# Nanobody variants against a Rha family transcriptional regulator

The target is a Rha family transcriptional regulator.

Target sequence: MTPIERLVEYFGSQTKTAAALGVSQASVSYWATGITRMSADKAFLAEELTGGVITARELCSAPAQSTAA

Starting nanobody, numbered sequentially along the chain: QVQLQESGGGLVQPGGSLRLSCAASGFTSNNGVMSWVRQAPGEGREWVSDIFLIGGITFYADSVKGRFTIARDNVKNTLYLLMDSLKSDDTAVYYCARRPPGISIKDEERFHWGQGTQVTVSS

Predicted starting complex, target first:
Amino acid sequence: MTPIERLVEYFGSQTKTAAALGVSQASVSYWATGITRMSADKAFLAEELTGGVITARELCSAPAQSTAA
Amino acid sequence: QVQLQESGGGLVQPGGSLRLSCAASGFTSNNGVMSWVRQAPGEGREWVSDIFLIGGITFYADSVKGRFTIARDNVKNTLYLLMDSLKSDDTAVYYCARRPPGISIKDEERFHWGQGTQVTVSS
Repeated sequence: MTPIERLVEYFGSQTKTAAALGVSQASVSYWATGITRMSADKAFLAEELTGGVITARELCSAPAQSTAA
Repeated sequence: QVQLQESGGGLVQPGGSLRLSCAASGFTSNNGVMSWVRQAPGEGREWVSDIFLIGGITFYADSVKGRFTIARDNVKNTLYLLMDSLKSDDTAVYYCARRPPGISIKDEERFHWGQGTQVTVSS
């Protein structure tokens, strides 16, 4: 599983993940599908909120995904 | 050995209030998620509320939002569910559960479960 997919599973859904990070559910969906990248600030917040189960390093260092136009 | 023990259930009139407690012991980690899950007679389990142990973030099912409050006392290692404005639809056995860090939310057999406490809302 990708780090974003693991983060979504940690919180239980994209909606819960979005609420925890203070973003829209659409933003989480865009991260999970690779349309946009999670910002560093949200990656560090996610690491803090998960107690390090998902790290900011792996959220920020995930291989770039192709963004289809 | 992880143990969860619920208490505080009982018979209450519609519109009444109850506080459920879940005493927790035997955890080796302060991470993970604690939840209340209920099961009405003849029905499957229904998720009620979560609290994420590291960040303290809480979530509620739409059916209880605004009426129930989940809380945790870290010193006593006790989880609470404060139930207000109770309705007959809230009648169920209420279970306390813990999902350890790294366990999928879909793998409920790997969670730690209490034995449940009965809540009955009846006029």

All structures here are predicted, and every statement about binding is computed from them rather than measured.

## The CDR3 edge and the CDR2 aromatics

What does the replacement Ile105Val do in the binder's CDR3, where isoleucine only grazes target Glu9 and Gly12?

The predicted effect is neutral, so the starting design remains the template, the best design so far on which each variant is built. Valine rests against target Gly12, while binder Ile54 gains contact with target Thr50 and binder Arg99 hydrogen-bonds to the backbone of target Glu9. These additions bring no clear advantage.

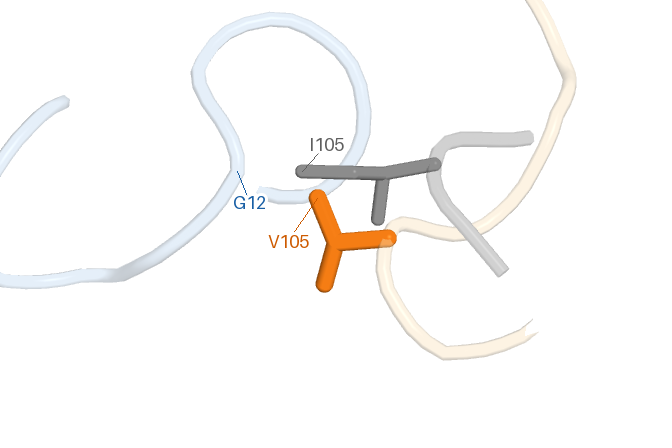
Ile105Val beside target Gly12, with the old side chain gray, the new one orange and the target blue. Dashes in these pictures mark polar contacts in a single prediction; the discussion ignores those that don't recur across predictions.

Binder Phe52 in CDR2 lies against target Tyr10 and Phe11, and Arg99 in CDR3 hydrogen-bonds to that tyrosine's backbone. What follows from Phe52Tyr with Arg99Leu?

The pair is predicted to impair binding severely, and no reliable pose emerges. Leucine cannot supply arginine's side-chain hydrogen bond, and tyrosine brings a hydroxyl to an aromatic contact. Either could be responsible.

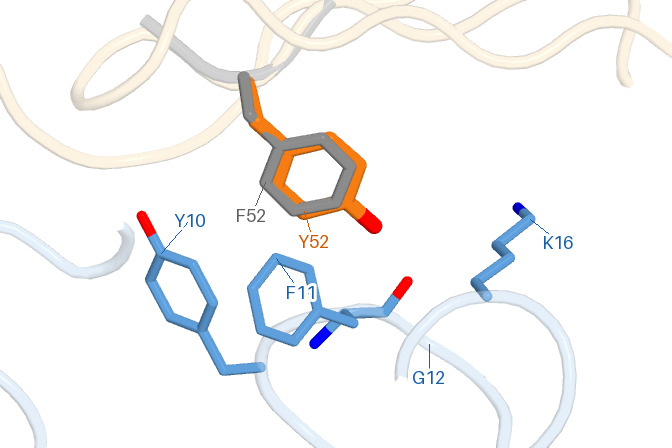
Phe52Tyr, with the variant laid onto the earlier pose, near target Tyr10, Phe11, Gly12 and Lys16.

How does Phe59Gln with Ile105Tyr fare, given that binder Phe59 presses against target Lys16 and Ala19, while binder Ile105 skims target Glu9 and Gly12?

The predicted effect is strongly negative, and the binder's placement becomes uncertain. Glutamine may be too polar to replace the ring on this helical surface, or tyrosine too bulky for the CDR3 edge.

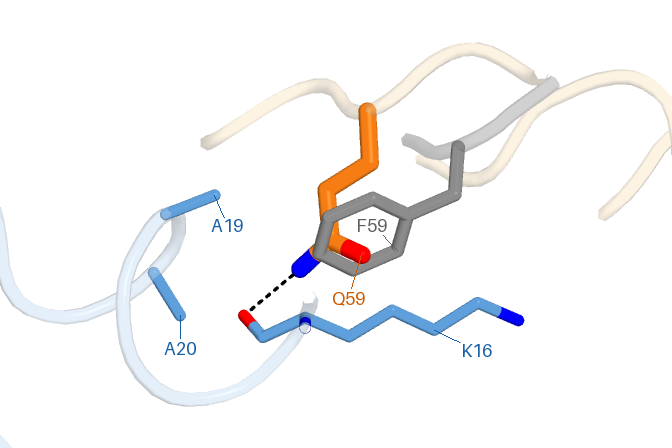
Phe59Gln beside target Lys16, Ala19 and Ala20.

What if that same ring gives way to an aliphatic side chain, Phe59Leu, together with Gly55Asn at a CDR2 glycine that brushes target Leu49?

This variant is predicted to diminish binding greatly, and its contacts cannot be assigned with confidence. Hydrophobicity alone may not substitute for a flat ring, though losing the flexible glycine could matter just as much.

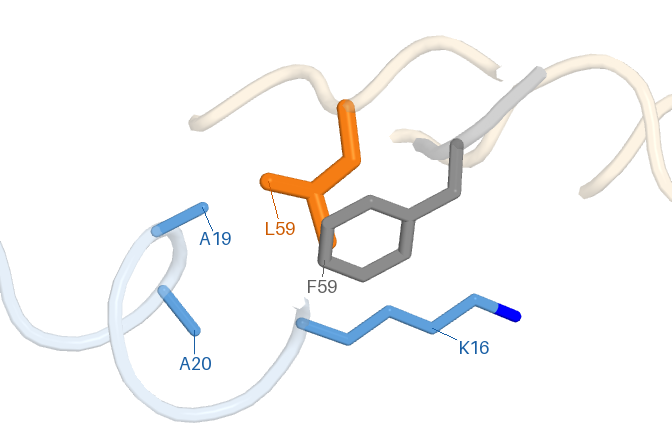
Phe59Leu with target Lys16, Ala19 and Ala20.

## Around target Tyr10 and Leu49

Binder Gly55 sits at the fringe of target Leu49, and binder Arg99 bonds to the backbone of target Tyr10. What comes of Gly55Leu with Arg99Glu?

Together they are predicted to impair binding heavily, leaving no dependable pose. Glutamate reverses the charge and cannot donate a hydrogen bond as arginine does, while leucine may strain the CDR2 turn. Their contributions cannot be separated.

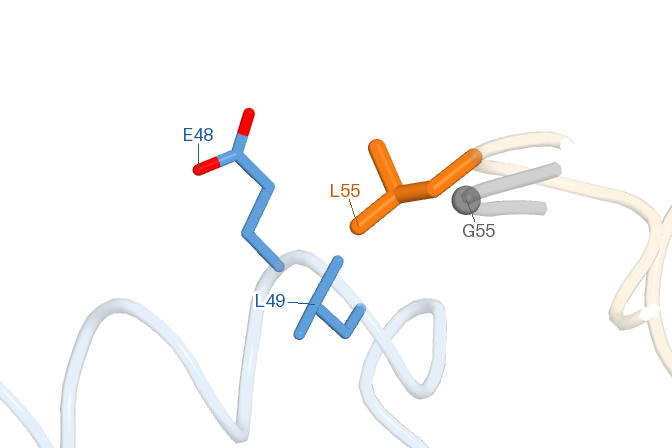
Gly55Leu, with the variant laid onto the earlier pose, near target Glu48 and Leu49.

In CDR1, Gly32 makes only glancing contact with target Tyr10. What does Gly32Val do?

It is predicted to diminish binding. Valine finds no lasting partner, and binder Phe59 loses target Ala19, although binder Arg99 gains a bond to the backbone of target Glu9. The branched side chain may shift how the nanobody sits.

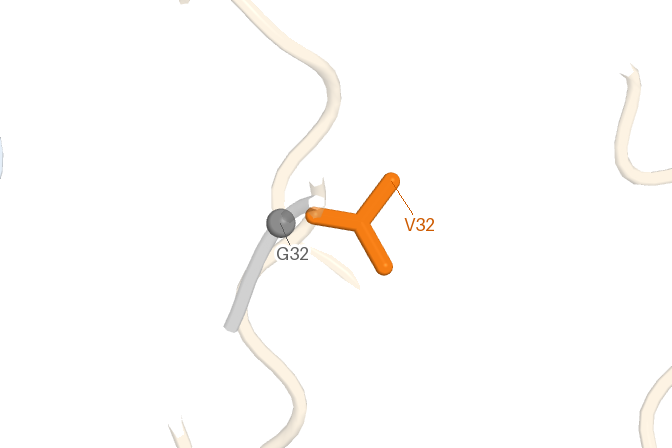
Gly32Val, with no target residue near enough to draw.

Binder Ile57 in CDR2 nestles against target Ala20 and Leu49. How does the site respond to Ile57Tyr?

The predicted effect is negative. Without a trustworthy pose the reason is tentative, but this nonpolar patch probably suits a compact aliphatic group better than a long ring with a polar tip.

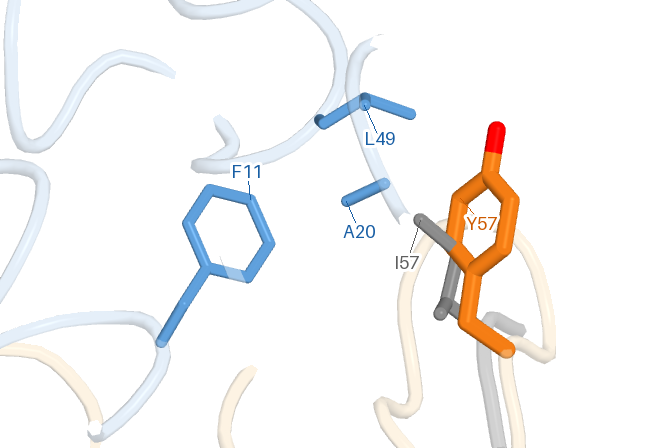
Ile57Tyr among target Phe11, Ala20 and Leu49.

What happens when Phe52Tyr, at the contact with target Tyr10 and Phe11, accompanies Ser104Gly, at a CDR3 serine that hydrogen-bonds to target Glu9?

The combination is predicted to diminish binding sharply, and the arrangement of the complex is unresolved. Glycine removes the bonding hydroxyl and may loosen the loop. Phe52Tyr is again a suspect, but this variant does not isolate it.

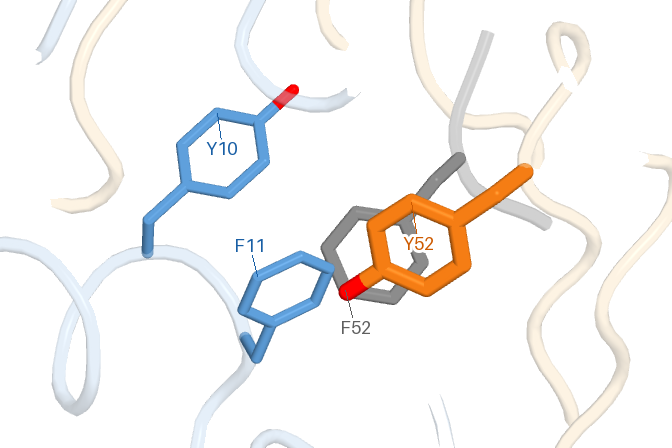
Phe52Tyr beside target Tyr10 and Phe11.

Binder Gly55 and Pro101 lie just within reach of target Leu49 and Val53, respectively. What is the result of Gly55Ile with Pro101Leu?

The variant is predicted to impair binding. The isoleucine settles on target Leu49 and the leucine on target Tyr10 and Val53, but binder Asn31 loses its hydrogen bonds to target Tyr10 and the Thr50 backbone. The added nonpolar contact apparently fails to repay that loss.

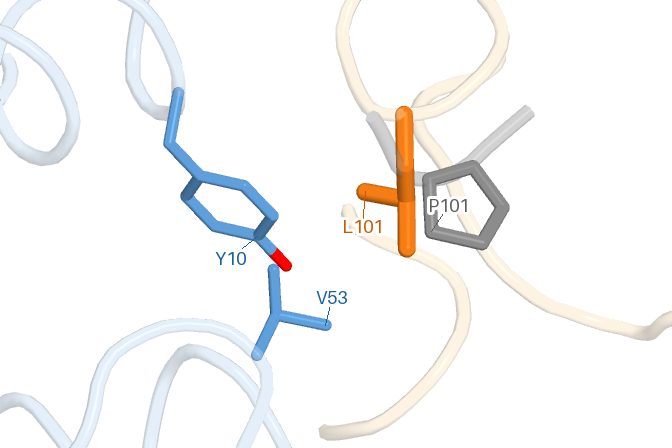
Pro101Leu beside target Tyr10 and Val53.

## CDR3 and the tip of CDR2

Pro100 in CDR3 has no consistent contact with the target. What does Pro100Asp do?

It is predicted to improve binding, and this variant becomes the template. Aspartate makes no consistent contact either, but its neighbours do more: binder Arg99 adds a bond to the backbone of target Glu9, and binder Pro101 settles on target Val53. Releasing proline's backbone constraint may let the loop fit better, though the new charge could also contribute.

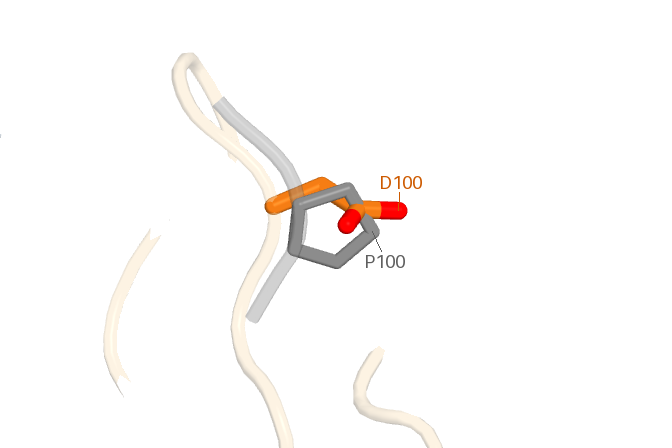
Pro100Asp, with no target residue close enough to show.

Binder Ile54 leans on target Leu49 and Gly51. How does Ile54Thr compare with the new template?

Its predicted effect is strongly negative. Threonine touches the same residues, while binder Arg99 loses its bond to the backbone of target Glu9. A smaller, more polar side chain probably covers this patch less well, even with the same partners.

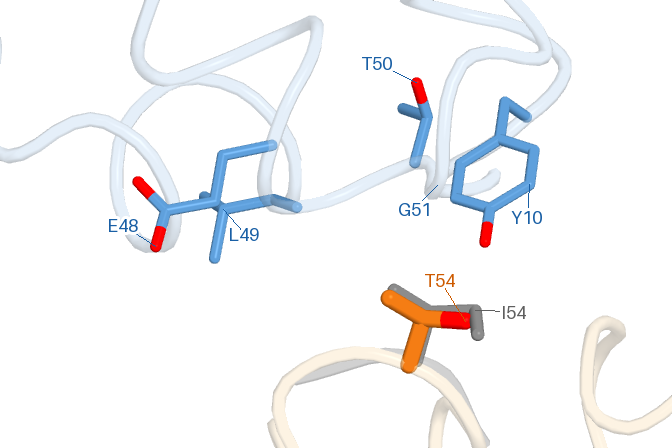
Ile54Thr near target Tyr10, Glu48, Leu49, Thr50 and Gly51.

What about Ser104Asn, at the binder serine that hydrogen-bonds to target Glu9?

Predicted binding is essentially unchanged, and the template keeps serine. Asparagine only grazes target Glu9, while binder Asn31 gains close contact with target Tyr10. The loss and gain may cancel.

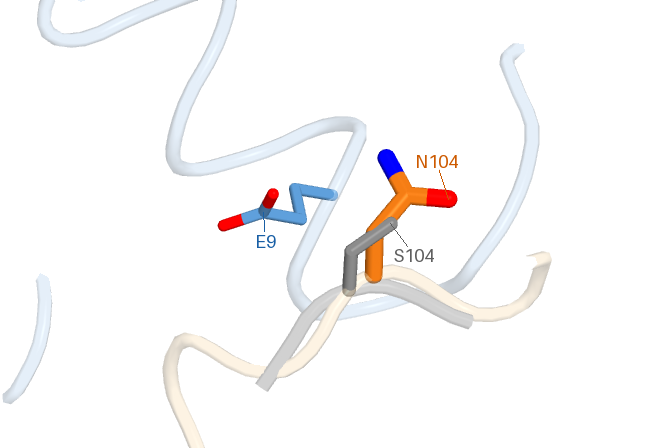
Ser104Asn beside target Glu9.

In the template, binder Ser104 bonds to target Glu9 and binder Ile105 rests on target Gly12. What do Ser104Asn and Ile105Val do together?

The pair is predicted to boost binding, and both join Asp100 in the template. Binder Asn104 now lies against target Glu9, the valine keeps the contact with target Gly12, and binder Asn31 closes on target Tyr10. Each replacement was neutral alone, although Ile105Val was tried before Asp100 was present. The smaller valine may give asparagine room to settle.

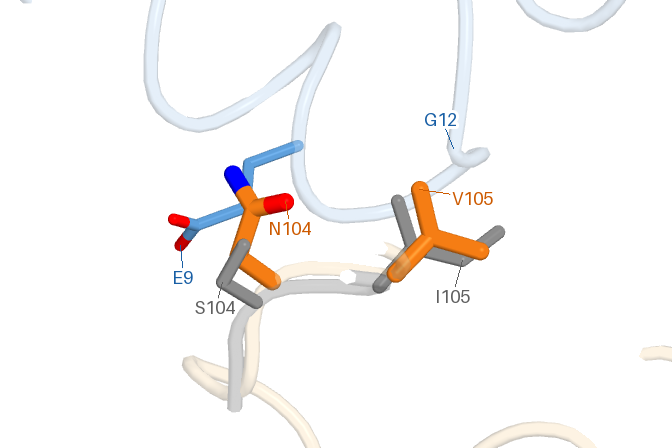
Ile105Val and Ser104Asn with target Glu9 and Gly12.

Binder Pro101 now sits against target Tyr10 and Val53. What does Pro101Leu do by itself?

It is predicted to impair binding severely. Leucine keeps target Tyr10 and binder Ile103 takes over target Val53, but binder Asn104 and Val105 lose target Glu9 and Gly12. This proline probably maintains a loop shape that positions the residues after it.

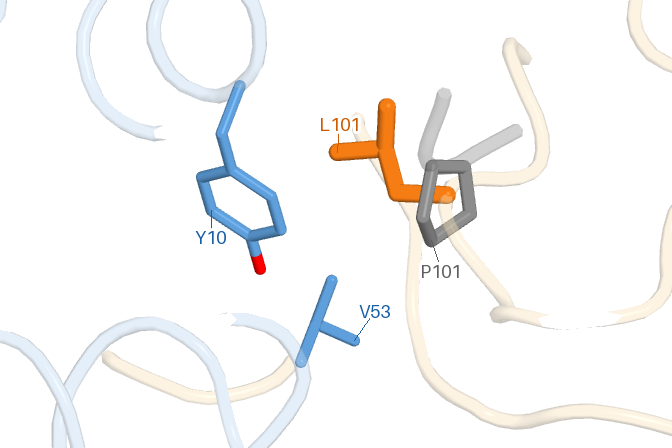
Pro101Leu with target Tyr10 and Val53.

In this template, binder Ile54 contacts target Gly51, and binder Gly102 brushes target Glu9. What follows from Ile54Gln with Gly102Asn?

A large negative effect is predicted. Glutamine reaches target Thr50 and Gly51, but the new asparagine has no stable partner. Binder Asn31, Asn104 and Val105 lose their packing against target Tyr10, Glu9 and Gly12, respectively. Added polarity in CDR2, a distorted CDR3, or both could explain this.

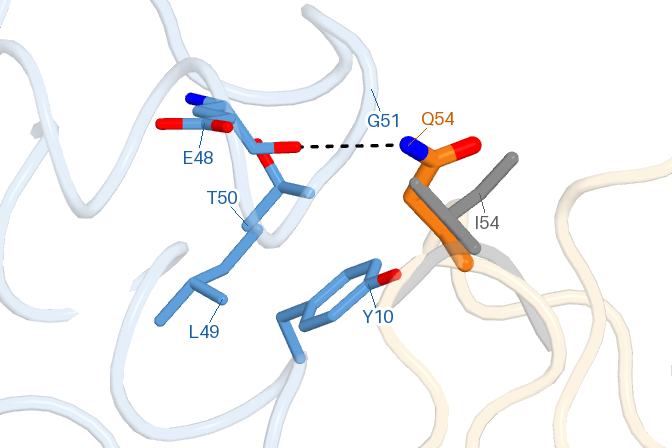
Ile54Gln near target Tyr10, Glu48, Leu49, Thr50 and Gly51.

## The CDR2 strands and CDR1

Binder Thr58 lies between two contact residues but does not itself engage the target. What does Thr58Ile change?

The predicted effect is neutral, and the template stays as it is. Isoleucine also makes no lasting contact, probably because this side chain points away from the interface.

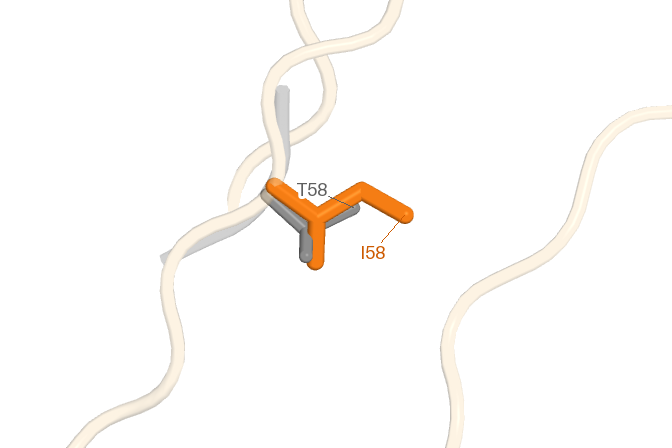
Thr58Ile, with no target residue within drawing range.

What does Phe52Tyr do alone, at the binder ring that meets target Tyr10 and Phe11?

The added hydroxyl is predicted to diminish binding greatly. Tyrosine retains target Phe11 but trades target Tyr10 for Ala20, suggesting that the fit shifts to accommodate the polar group. This replacement could account for much of the loss in the earlier pairs containing it, without clearing its partners.

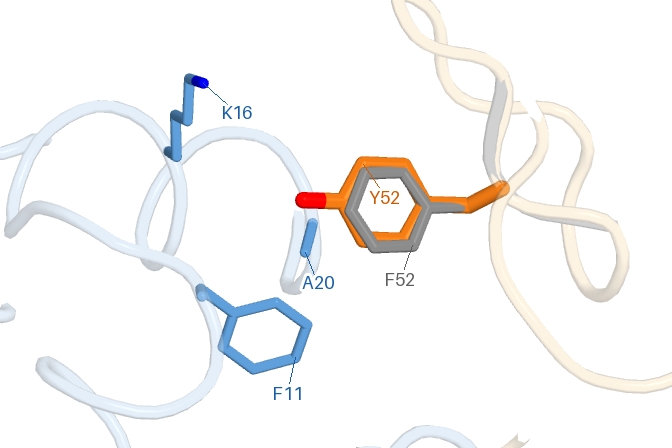
Phe52Tyr, with the old binder laid onto the new pose, near target Phe11, Lys16 and Ala20.

And Phe52Ile, which offers target Tyr10 and Phe11 a branched hydrocarbon in place of the ring?

The predicted effect is again strongly negative. Isoleucine reaches only target Phe11. The backbone of binder Gly32 gains a hydrogen bond to target Tyr10, but binder Asn31 loses its hold on that tyrosine and binder Ile54 leaves target Gly51. Phenylalanine's size and flat shape seem necessary to span both target rings.

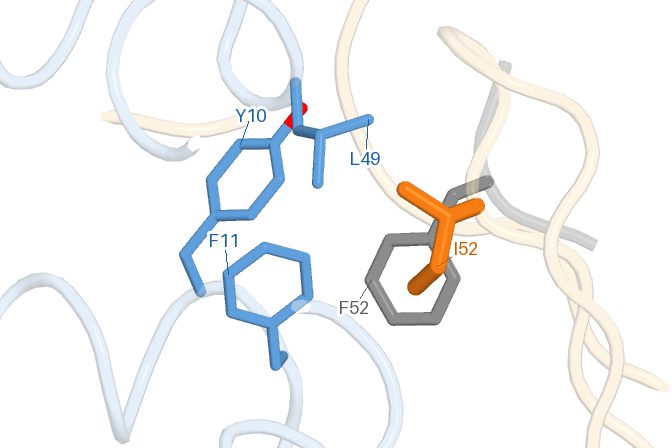
Phe52Ile among target Tyr10, Phe11 and Leu49.

Asn31 in CDR1 lies against target Tyr10 and hydrogen-bonds both to it and to the backbone of target Thr50. How does Asn31His fare?

It is predicted to impair binding heavily. Histidine instead touches target Gly51 and bonds to its backbone, and binder Pro101 loses target Tyr10. The larger ring apparently cannot reproduce asparagine's bridging geometry.

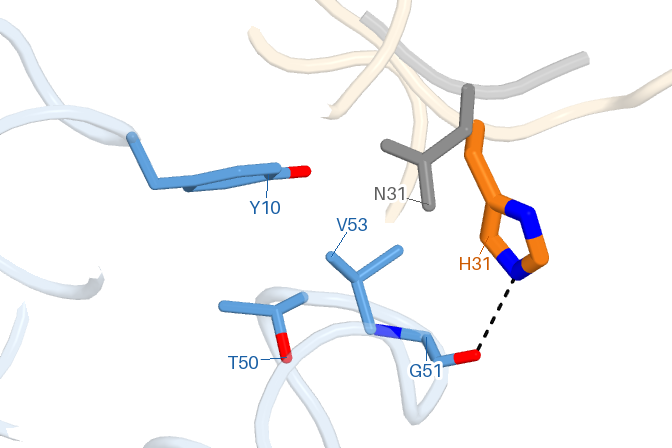
Asn31His near target Tyr10, Thr50, Gly51 and Val53.

## The whole interface

The best design carries Pro100Asp, Ser104Asn and Ile105Val. Together they are predicted to improve binding greatly over the start, and the interface is modelled with confidence.

Final sequence: QVQLQESGGGLVQPGGSLRLSCAASGFTSNNGVMSWVRQAPGEGREWVSDIFLIGGITFYADSVKGRFTIARDNVKNTLYLLMDSLKSDDTAVYYCARRDPGINVKDEERFHWGQGTQVTVSS

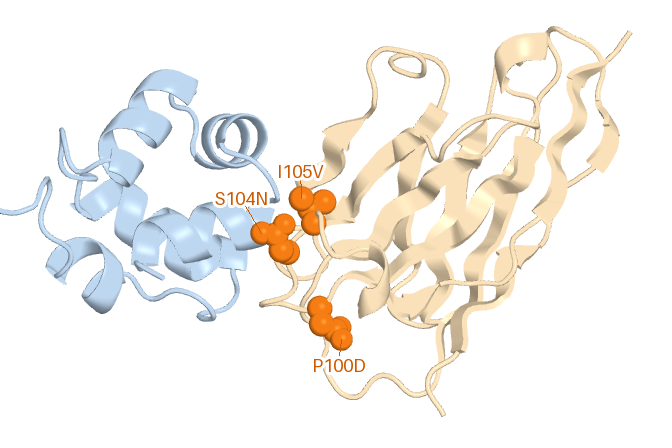
The final complex, with the target pale blue, the binder pale orange and side chains that differ from the start as orange spheres.

The predictions favor a binder that surrounds target Tyr10. Binder Phe52 spans it and target Phe11 with a plain aromatic ring, and binder Asn31 links it to the target Thr50 backbone with a short amide. Binder Pro101 fits against it and target Val53, while binder Arg99 donates hydrogen bonds to the target backbone at Glu9 and Tyr10.

Beside this centre, the models prefer isoleucine at binder positions 54 and 57, facing target Gly51, Leu49 and Ala20. Binder Phe59 covers target Lys16 and Ala19, though it, like Arg99, is only ever replaced alongside another residue. Binder Trp47 lies against the same lysine and binder Asp50 forms a salt bridge with it, but neither is varied.

The predicted gains come from adjusting CDR3, with aspartate at position 100 and asparagine and valine together at 104 and 105. On the binder, the predictions argue against tyrosine or isoleucine at 52, polar side chains at 54, tyrosine at 57, histidine at 31, valine at 32 and leucine at 101. Its glycines at 55 and 102 also seem worth keeping, although that evidence comes only from paired replacements.